The target is a Bifidobacterium protein annotated as an antibiotic biosynthesis monooxygenase, possibly a single domain of the full protein. The site combines a helical face, rich in charged and polar side chains, with a neighboring loop and strands that offer hydrophobic surface.

Target sequence: MQTILTKCRIKPGKEALAHEWMHFLADHLEEGNATLPDEGVYIETWFLSEEPEGLWMYTYTIVDDVEVQQKQFKHSAHTIDDKHKAYMKECVDYDNIVMLKPSVTLGDYSVFGR

The binder is a nanobody, which starts as: QVQLQESGGGTVQPGGSLKLSCSAAPELSISGRSMGWFRQAPGQEREFVAGIRWDGSSTYYADSVKGRFTISRDNAMNAVYLQMNSVKAEDTAVYYCAAIAGFFRSIDEEDYDYWGQGTQVTVSS

Structure prediction before any mutation:
């Protein structure tokens, strides 16, 4: 089980489309949640951040294995993932992607067992 | 346009050595990408030769080249290399450099998103 934070820059001029992308995910939660087991993803949280140099997207993920997740997503047959990938292609600046691993995690895990 | 470009191909004698280079265009950073070398001999399907993981933590090889070939990367130069030692006649092929857009490694050519045009390596006695 891995905890990952991915940050990437949104292409200049694609900020409105990135917000539309987040609304799309929010409007299709059940369908989106149904894709996660195939990728071994437990939680995936998306943040948009307006920063001095542009719009950034942060994705917080708890996953079994990131390599497996990335390969399964690439080969996904889920229809919703086609639209998701189209948004990614239009919005994400692939030259500005960073994957961060946790330095430390504190938590009361007893609250998540319910 | 050309995003990956191979160089260093040529003719080499059996048992000899050759080093291939792959330069990526500035707009295609290899940093954070898994890179691979593939080859295609006449009349055969393209096959995996060597790969290097997106984070540089590991290298992996087809059994036919293990111990003879070494893949390396130089992120500052935006380049990947294939050092070919103890070459054999069966190493004769067009060699292709390739990159994956995701954070995973693969030996399957279908997983590679960016490809060079290839460079010919000929092993002849």
């Amino acid at each position: 089980m891995q905890t990952i934070l991915t940050k990437c820059r949104i292409k200049p001029g694609k900020e409105a489309l990135a917000h539309e992308w987040m609304h799309f995910l929010a409007d299709h939660l059940e369908e989106g949640n149904a894709t996660l087991p195939d990728e071994g993803v437990y939680i995936e949280t998306w943040f948009l951040s307006e920063e001095p140099e542009g719009l950034w997207m942060y994705t917080y993920t708890i996953v079994d294995d990131v390599e497996v997740q990335q390969k399964q997503f690439k080969h996904s047959a889920h229809t919703i993932d086609d639209k998701h990938k189209a948004y990614m292609k239009e919005c994400v600046d692939y030259d500005n992607i960073v994957m961060l691993k946790p330095s430390v995690t504190l938590g009361d895990y007893s609250v998540f067992g319910r | 346009q050309v995003q990956l470009q191979e160089s260093g191909g040529g003719t080499v004698q059996p048992g000899g050595s050759l080093k291939l280079s792959c330069s990526a265009a500035p707009e295609l950073s290899i940093s954070g990408r898994s890179m691979g070398w593939f080859r295609q001999a006449p009349g055969q399907e393209r096959e995996f030769v060597a790969g290097i993981r997106w984070d540089g933590s590991s290298t992996y090889y087809a059994d036919s080249v293990k111990g003879r070939f070494t893949i390396s990367r130089d992120n500052a130069m935006n380049a990947v290399y294939l050092q070919m030692n103890s070459v054999k006649a069966e190493d004769t092929a067009v060699y292709y450099c390739a990159a994956i857009a995701g954070f995973f490694r693969s030996i399957d050519e279908e997983d590679y998103d960016y490809w060079g045009q290839g460079t010919q390596v000929t092993v002849s006695s």

Every structure and outcome described here is computed, not measured. Residues are numbered sequentially along each chain, rather than by an antibody scheme.

At the outset, the binder's CDR3 loop lies against the target's helical face, from Glu67 to His75, and reaches strand residues Ile97 and Met99. CDR1 meets the target's loop at Asp95, and CDR2 meets Glu67. Each candidate mutates the current lead, beginning with this design, and is compared with it.

## Candidate 1: Position 102

Gly102→Phe adds an aromatic ring in CDR3, where glycine only grazes the target's Gln70. The mutation is predicted to stabilize the complex and is carried forward. The ring packs against the target's Gln70, Phe73 and Lys74. Burying this surface probably outweighs the salt bridges lost from binder Arg33 and Asp108.

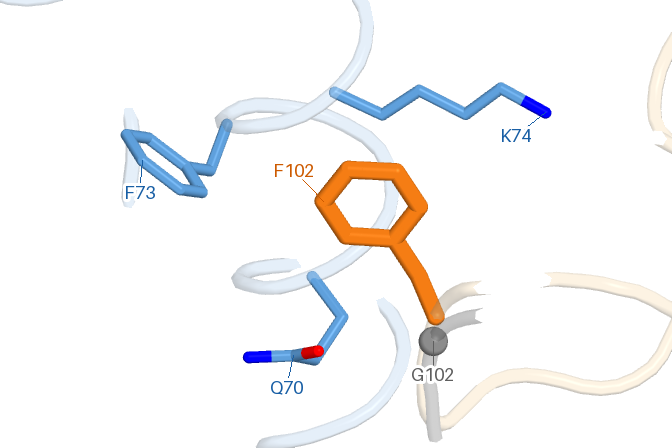
Gly102→Phe beside Gln70, Phe73 and Lys74, with the old side chain gray, the new one orange and target residues blue. The close-ups each come from a single predicted structure, whose polar contacts are dashed; the text counts only contacts that most of the models share.

## Candidate 2: Neighboring rings

Phe102→Gln and Phe103→Gln replace the ring just added and its neighbor, which lies on the target's Gln70, Ile97 and Met99. This candidate ranks lower and is dropped. It yields no reliable pose, so the explanation is tentative: polar amides may be poor substitutes for rings on this surface.

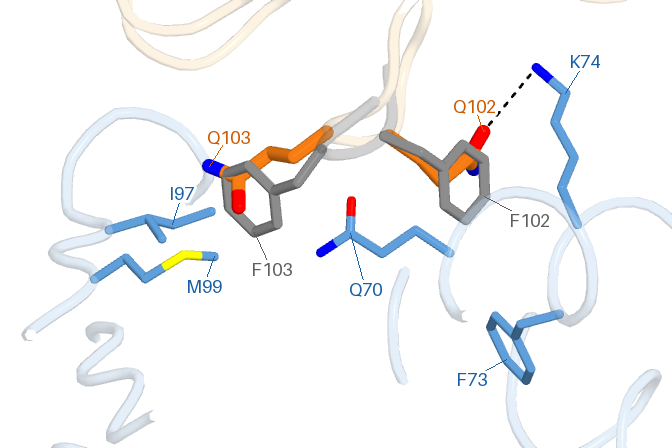
Phe102→Gln and Phe103→Gln near the target's Gln70, Phe73, Lys74, Ile97 and Met99.

## Candidate 3: Moving arginines

Ile30→Arg, Arg33→Leu and Arg53→Leu alter CDR1 and CDR2. Ile30 has no stable contact, Arg33 brushes the target's Tyr94, and Arg53 forms a salt bridge with its Glu67. The combination ranks higher and becomes the current lead. Arg30 now skims the target's Asp95 to Ile97, Leu33 skims Tyr94 and Ile97, and Leu53 just reaches Glu67. Such light contacts do not explain the gain.

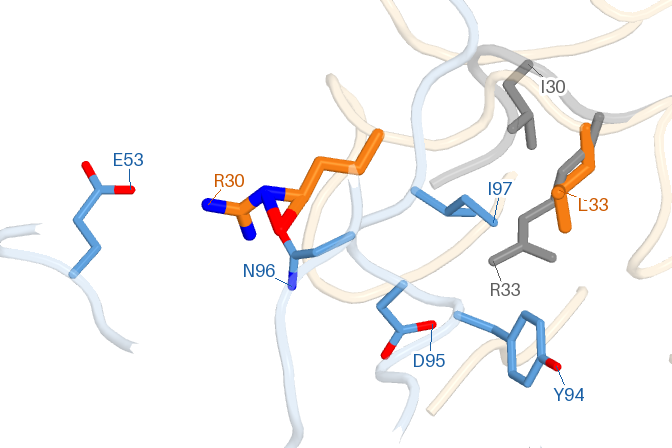
Ile30→Arg and Arg33→Leu near the target's Tyr94, Asp95 and Ile97, with the old binder overlaid on the new pose.

## Candidate 4: Positions 103 and 114

Phe103→Gln changes the ring on the target's Gln70, Ile97 and Met99, while Tyr114→Glu changes one that grazes Tyr94. Together they are predicted to destabilize the complex, and neither is kept. Gln103 retains its packing and backbone hydrogen bond with Gln70 but lets go of Ile97 and Met99, and Glu114 finds no partner. Lost hydrophobic packing is a plausible cause, though neither mutation is isolated.

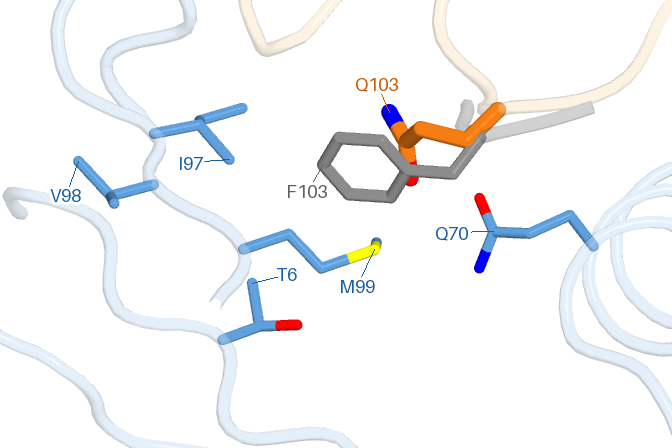
Phe103→Gln among the target's Thr6, Gln70, Ile97 and Met99.

## Candidate 5: Early CDR1

Leu28→Tyr and Ser29→Thr change residues with no lasting hold on the target. The pair ranks higher, and both stay. Tyr28 packs against the target's Asp95 and Thr29 lightly touches it, so fuller coverage of that loop may account for the improvement.

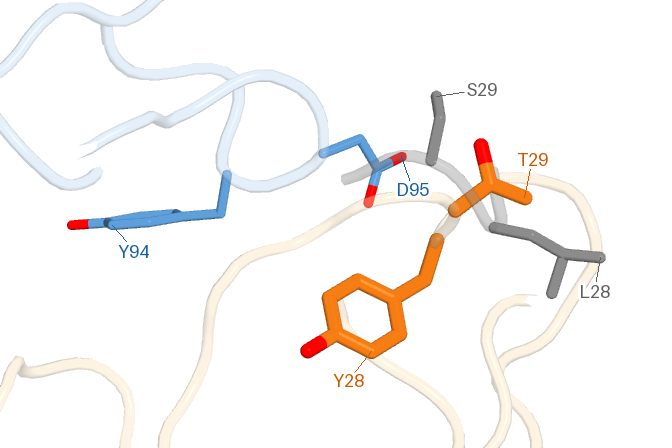
Leu28→Tyr and Ser29→Thr near the target's Tyr94 and Asp95, with the old binder overlaid on the new pose.

## Candidate 6: Early CDR3

Ile100→Leu and Ala101→Met act where the binder makes only glancing contact with the target's Lys74 and Tyr94, respectively. This pair is predicted to stabilize the complex and joins the current lead. Leu100 packs on Lys74, Met101 packs on Tyr94, and binder Arg30 gains a backbone hydrogen bond to Asp95. Better reach probably helps, even as binder Trp54 and Phe103 give up some packing.

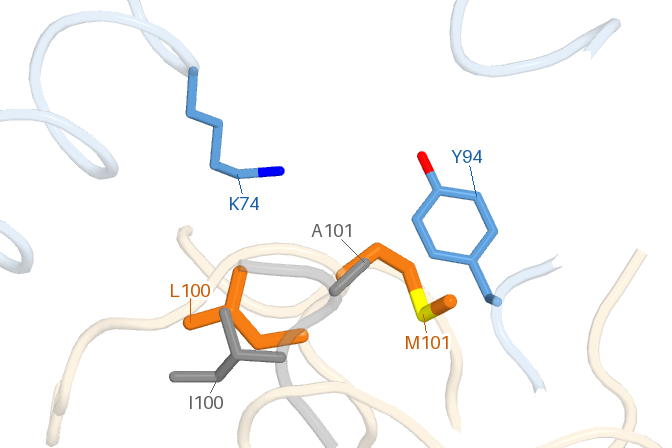
Ile100→Leu and Ala101→Met beside the target's Lys74 and Tyr94.

## Candidate 7: Aliphatic side chains

Arg30→Val, Leu100→Ile and Phe102→Met come together. Arg30 packs and hydrogen-bonds with the target's Tyr94 and Asp95, Leu100 rests on Lys74, and Phe102 covers Gln70, Phe73 and Lys74. The result ranks far lower and is discarded. Met102 keeps the same partners, but Val30 disengages and Ile100 only brushes Lys74, making those the likelier culprits.

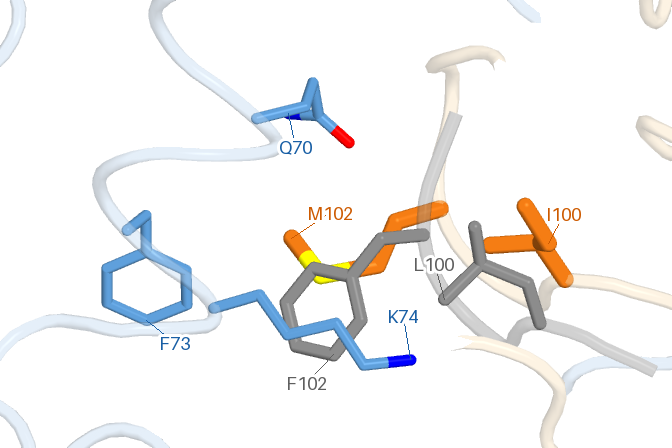
Phe102→Met and Leu100→Ile against the target's Gln70, Phe73 and Lys74.

## Candidate 8: Rings and charges

Met101→Phe, Arg105→Glu and Asp113→Tyr alter the packing on the target's Tyr94 and the salt bridges to its Glu67 and Lys74, respectively. They are predicted to destabilize the complex severely, so the current lead stands. No dependable pose emerges. Placing a negative charge near Glu67 could be costly, but the mutations cannot be separated.

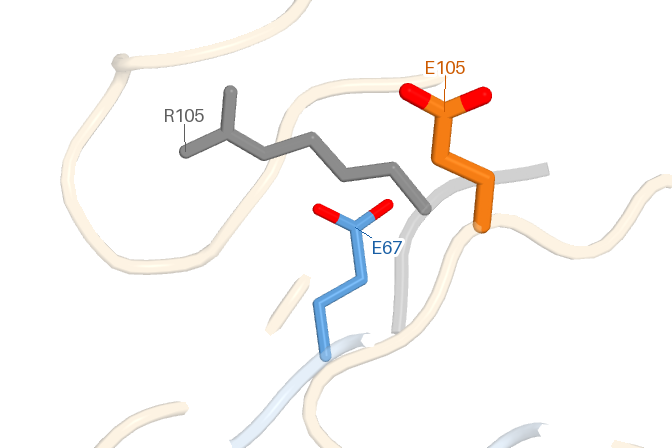
Arg105→Glu next to the target's Glu67.

## Candidate 9: Isoleucines and a hydroxyl

Arg30→Ile and Leu100→Ile revisit the contacts with the target's Tyr94, Asp95 and Lys74. With them comes Phe104→Tyr, at a ring lying across its Glu67, Gln70, Lys71 and Lys74. The candidate ranks much lower and is set aside. Tyr104 preserves that packing, while Ile30 loses the loop and Ile100 loosens on Lys74. The echo of candidate 7 suggests that beta-branched side chains fit poorly at one or both positions.

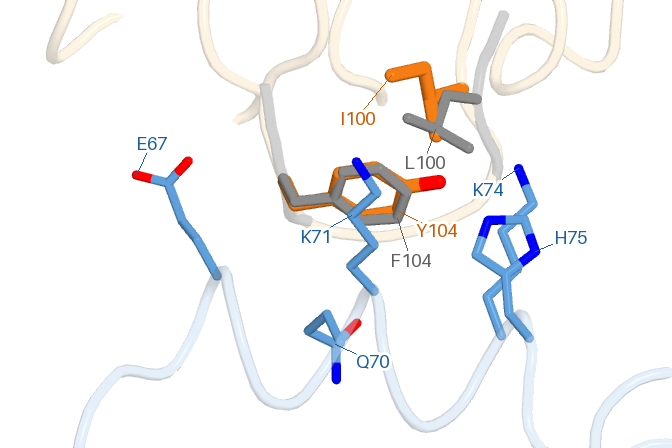
Phe104→Tyr and Leu100→Ile along the target's Glu67, Gln70, Lys71, Lys74 and His75.

## Candidate 10: Position 105

Arg105→Tyr changes a residue that meets the target's Glu67 through packing, a salt bridge and a backbone hydrogen bond. Alone, it is predicted to destabilize the complex greatly, and arginine stays. Tyr105 makes no persistent contact, and binder Arg30 loses its hydrogen bond to the Tyr94 backbone. A neutral ring apparently cannot replace a flexible, positive side chain opposite glutamate.

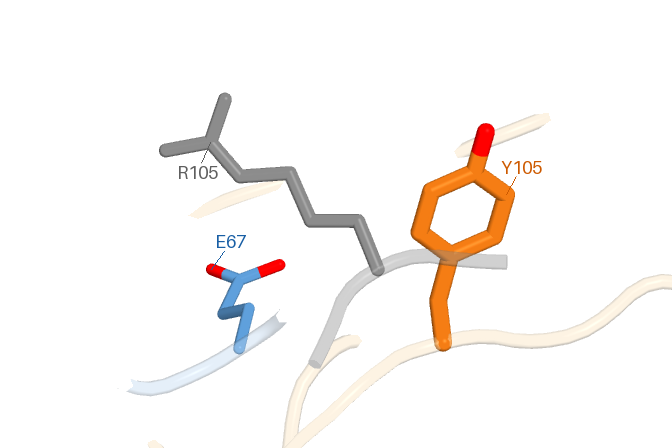
Arg105→Tyr beside the target's Glu67.

## Candidate 11: Position 34

Ser34→Val changes a CDR1 residue with no consistent target contact. It ranks far lower, leaving the current lead unchanged. There is no trustworthy pose, and the contacts offer no explanation.

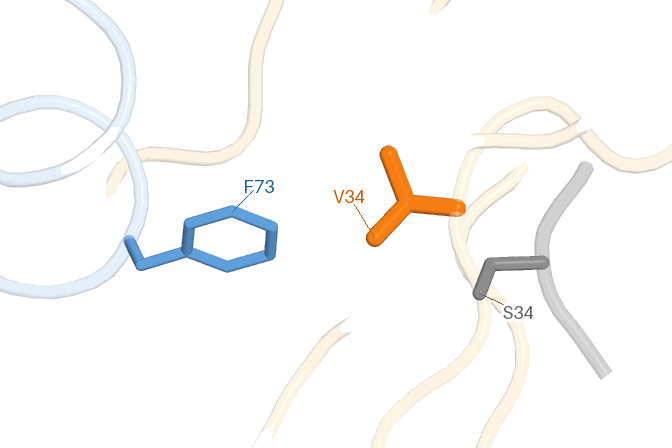
Ser34→Val, shown with the target's Phe73.

## Candidate 12: Positions 58 and 104

Ser58→Gly changes a CDR2 residue that does not engage the target, and Phe104→Tyr again modifies the ring on its helical face. The ranking is essentially unchanged, and neither is adopted. Gly58 remains unengaged and Tyr104 keeps phenylalanine's partners, suggesting that the hydroxyl is tolerated.

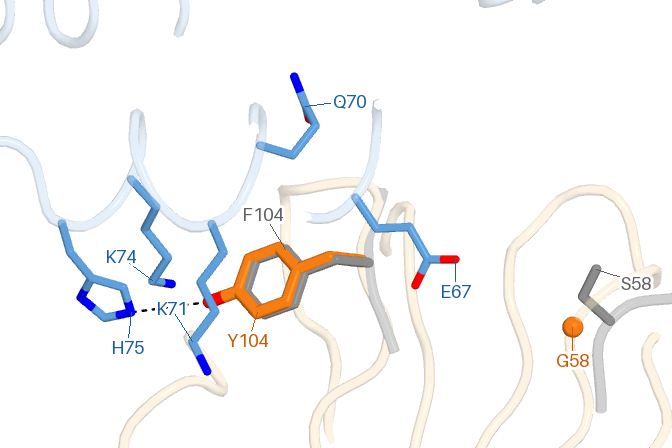
Phe104→Tyr and Ser58→Gly, with the target's Glu67, Gln70, Lys71, Lys74 and His75.

## Candidate 13: A pair of tyrosines

Phe102→Tyr modifies the ring on the target's Gln70, Phe73 and Lys74, and Arg105→Tyr replaces Glu67's charged partner. The pair ranks much lower and goes no further. Tyr102 maintains the packing, whereas Tyr105 scarcely reaches Glu67. Given candidate 10, losing arginine could explain the drop by itself.

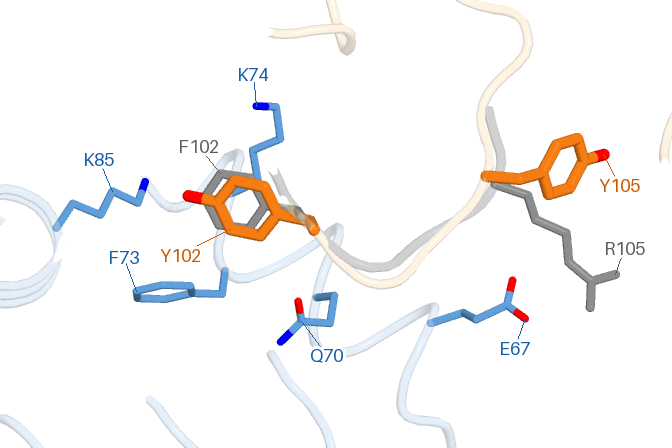
Phe102→Tyr and Arg105→Tyr near the target's Glu67, Gln70, Phe73 and Lys74.

## Candidate 14: Positions 101 and 111

Met101→Phe changes the side chain resting on the target's Tyr94, and Asp111→His changes one hydrogen-bonded to its His75. A large destabilization of the complex is predicted, and both are dropped. As in candidate 8, which also carries Phe101, the pose is unresolved. A rigid ring may not fit where methionine does, though neither candidate tests it alone.

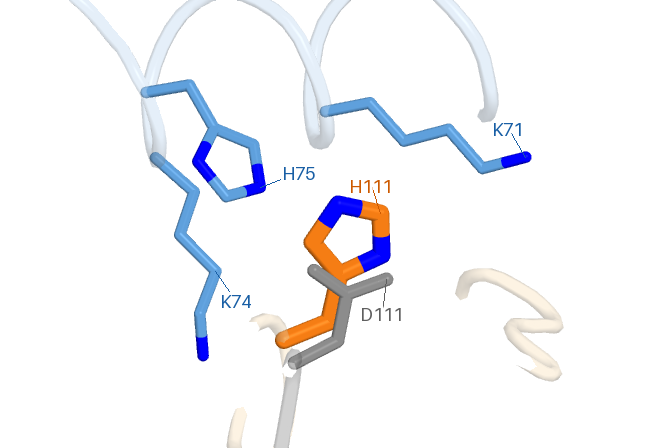
Asp111→His near the target's Lys71, Lys74 and His75.

## Candidate 15: Positions 30, 34 and 104

Arg30→Ser shortens the side chain on the target's Tyr94 and Asp95, Ser34→Val changes a noncontacting residue, and Phe104→Tyr modifies the ring spanning Glu67 to Lys74. This combination ranks higher and becomes the current lead.

Ser30 keeps the packing on Tyr94 and the backbone hydrogen bond to Asp95, while Tyr104 adds a hydrogen bond to the target's His75. Binder Trp54 regains Glu67 and Met99, and Phe103 regains Ile97. These contacts may contribute, but no single mutation earns the credit. Val34 still has no stable contact, and its poor showing alone suggests that its effect depends on the surrounding sequence.

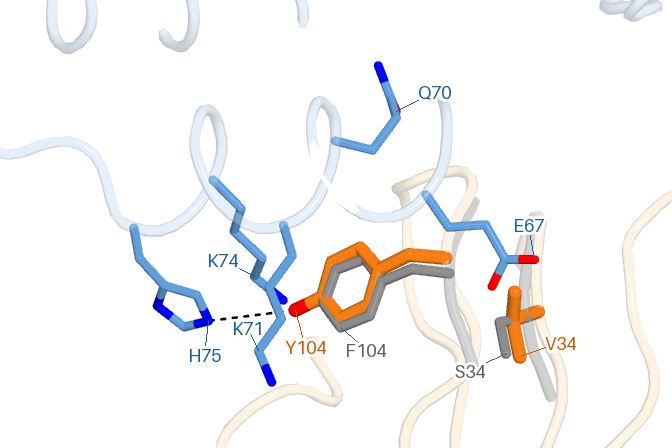
Phe104→Tyr and Ser34→Val, with the target's Glu67, Gln70, Lys71, Lys74 and His75.

## Candidate 16: Isoleucine and glutamates

Ser30→Ile, Arg105→Glu and Asp108→Glu change residues that hold the target's Tyr94 and Asp95, pair with Glu67, and graze Lys71, respectively. The set is predicted to destabilize the complex sharply and is not kept. Ile30 and Glu108 lack stable contacts, and Glu105 retains only the backbone hydrogen bond to Glu67. Charge repulsion and a looser hold on the loop probably both count.

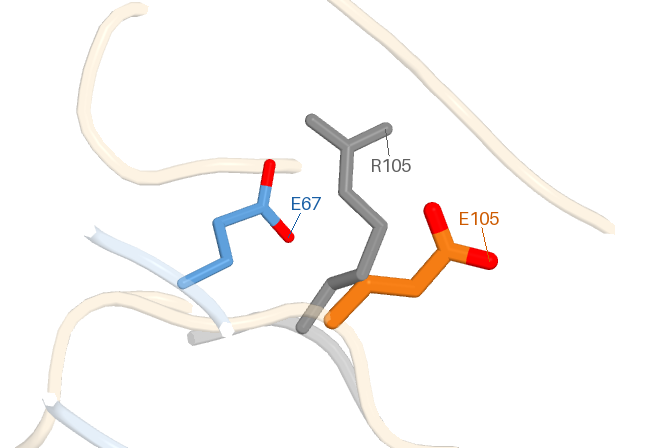
Arg105→Glu opposite the target's Glu67.

## What this target wants

The best design overall is candidate 15, which builds on candidates 1, 3, 5 and 6. It ranks far higher than the start, with a confidently predicted interface.

Final sequence: QVQLQESGGGTVQPGGSLKLSCSAAPEYTSSGLVMGWFRQAPGQEREFVAGILWDGSSTYYADSVKGRFTISRDNAMNAVYLQMNSVKAEDTAVYYCAALMFFYRSIDEEDYDYWGQGTQVTVSS

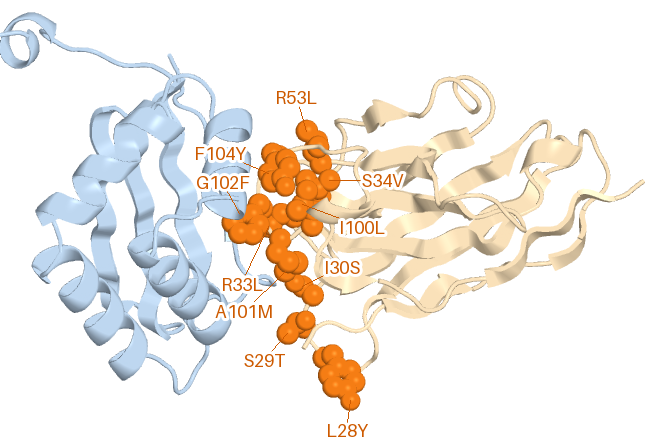
The final complex, with the target pale blue, the binder pale orange and side chains that differ from the start as orange spheres.

The predictions favor an aromatic core in CDR3: Phe102 against the target's Gln70, Phe73, Lys74 and Lys85; Phe103 against Thr6, Gln70, Ile97 and Met99; and tyrosine or phenylalanine at 104 along the helix. Beside it, they favor the pairing of Leu100 on Lys74 and flexible Met101 on Tyr94. Binder Leu33 and Trp54 extend the packing toward the strands.

Around that core, the models prefer complementary polar groups, above all Arg105 opposite the target's Glu67, with Asp113 facing Lys74 and Asp111 bonding to His75. At binder position 30, serine or arginine holds the Tyr94–Asp95 loop.

The predictions argue against tyrosine or glutamate at 105. With less certainty, because these were tested only in combination, they also disfavor glutamine at 102 or 103, valine or isoleucine at 30, isoleucine at 100 and phenylalanine at 101. Valine at 34 is best avoided on its own, having ranked well only alongside Ser30 and Tyr104.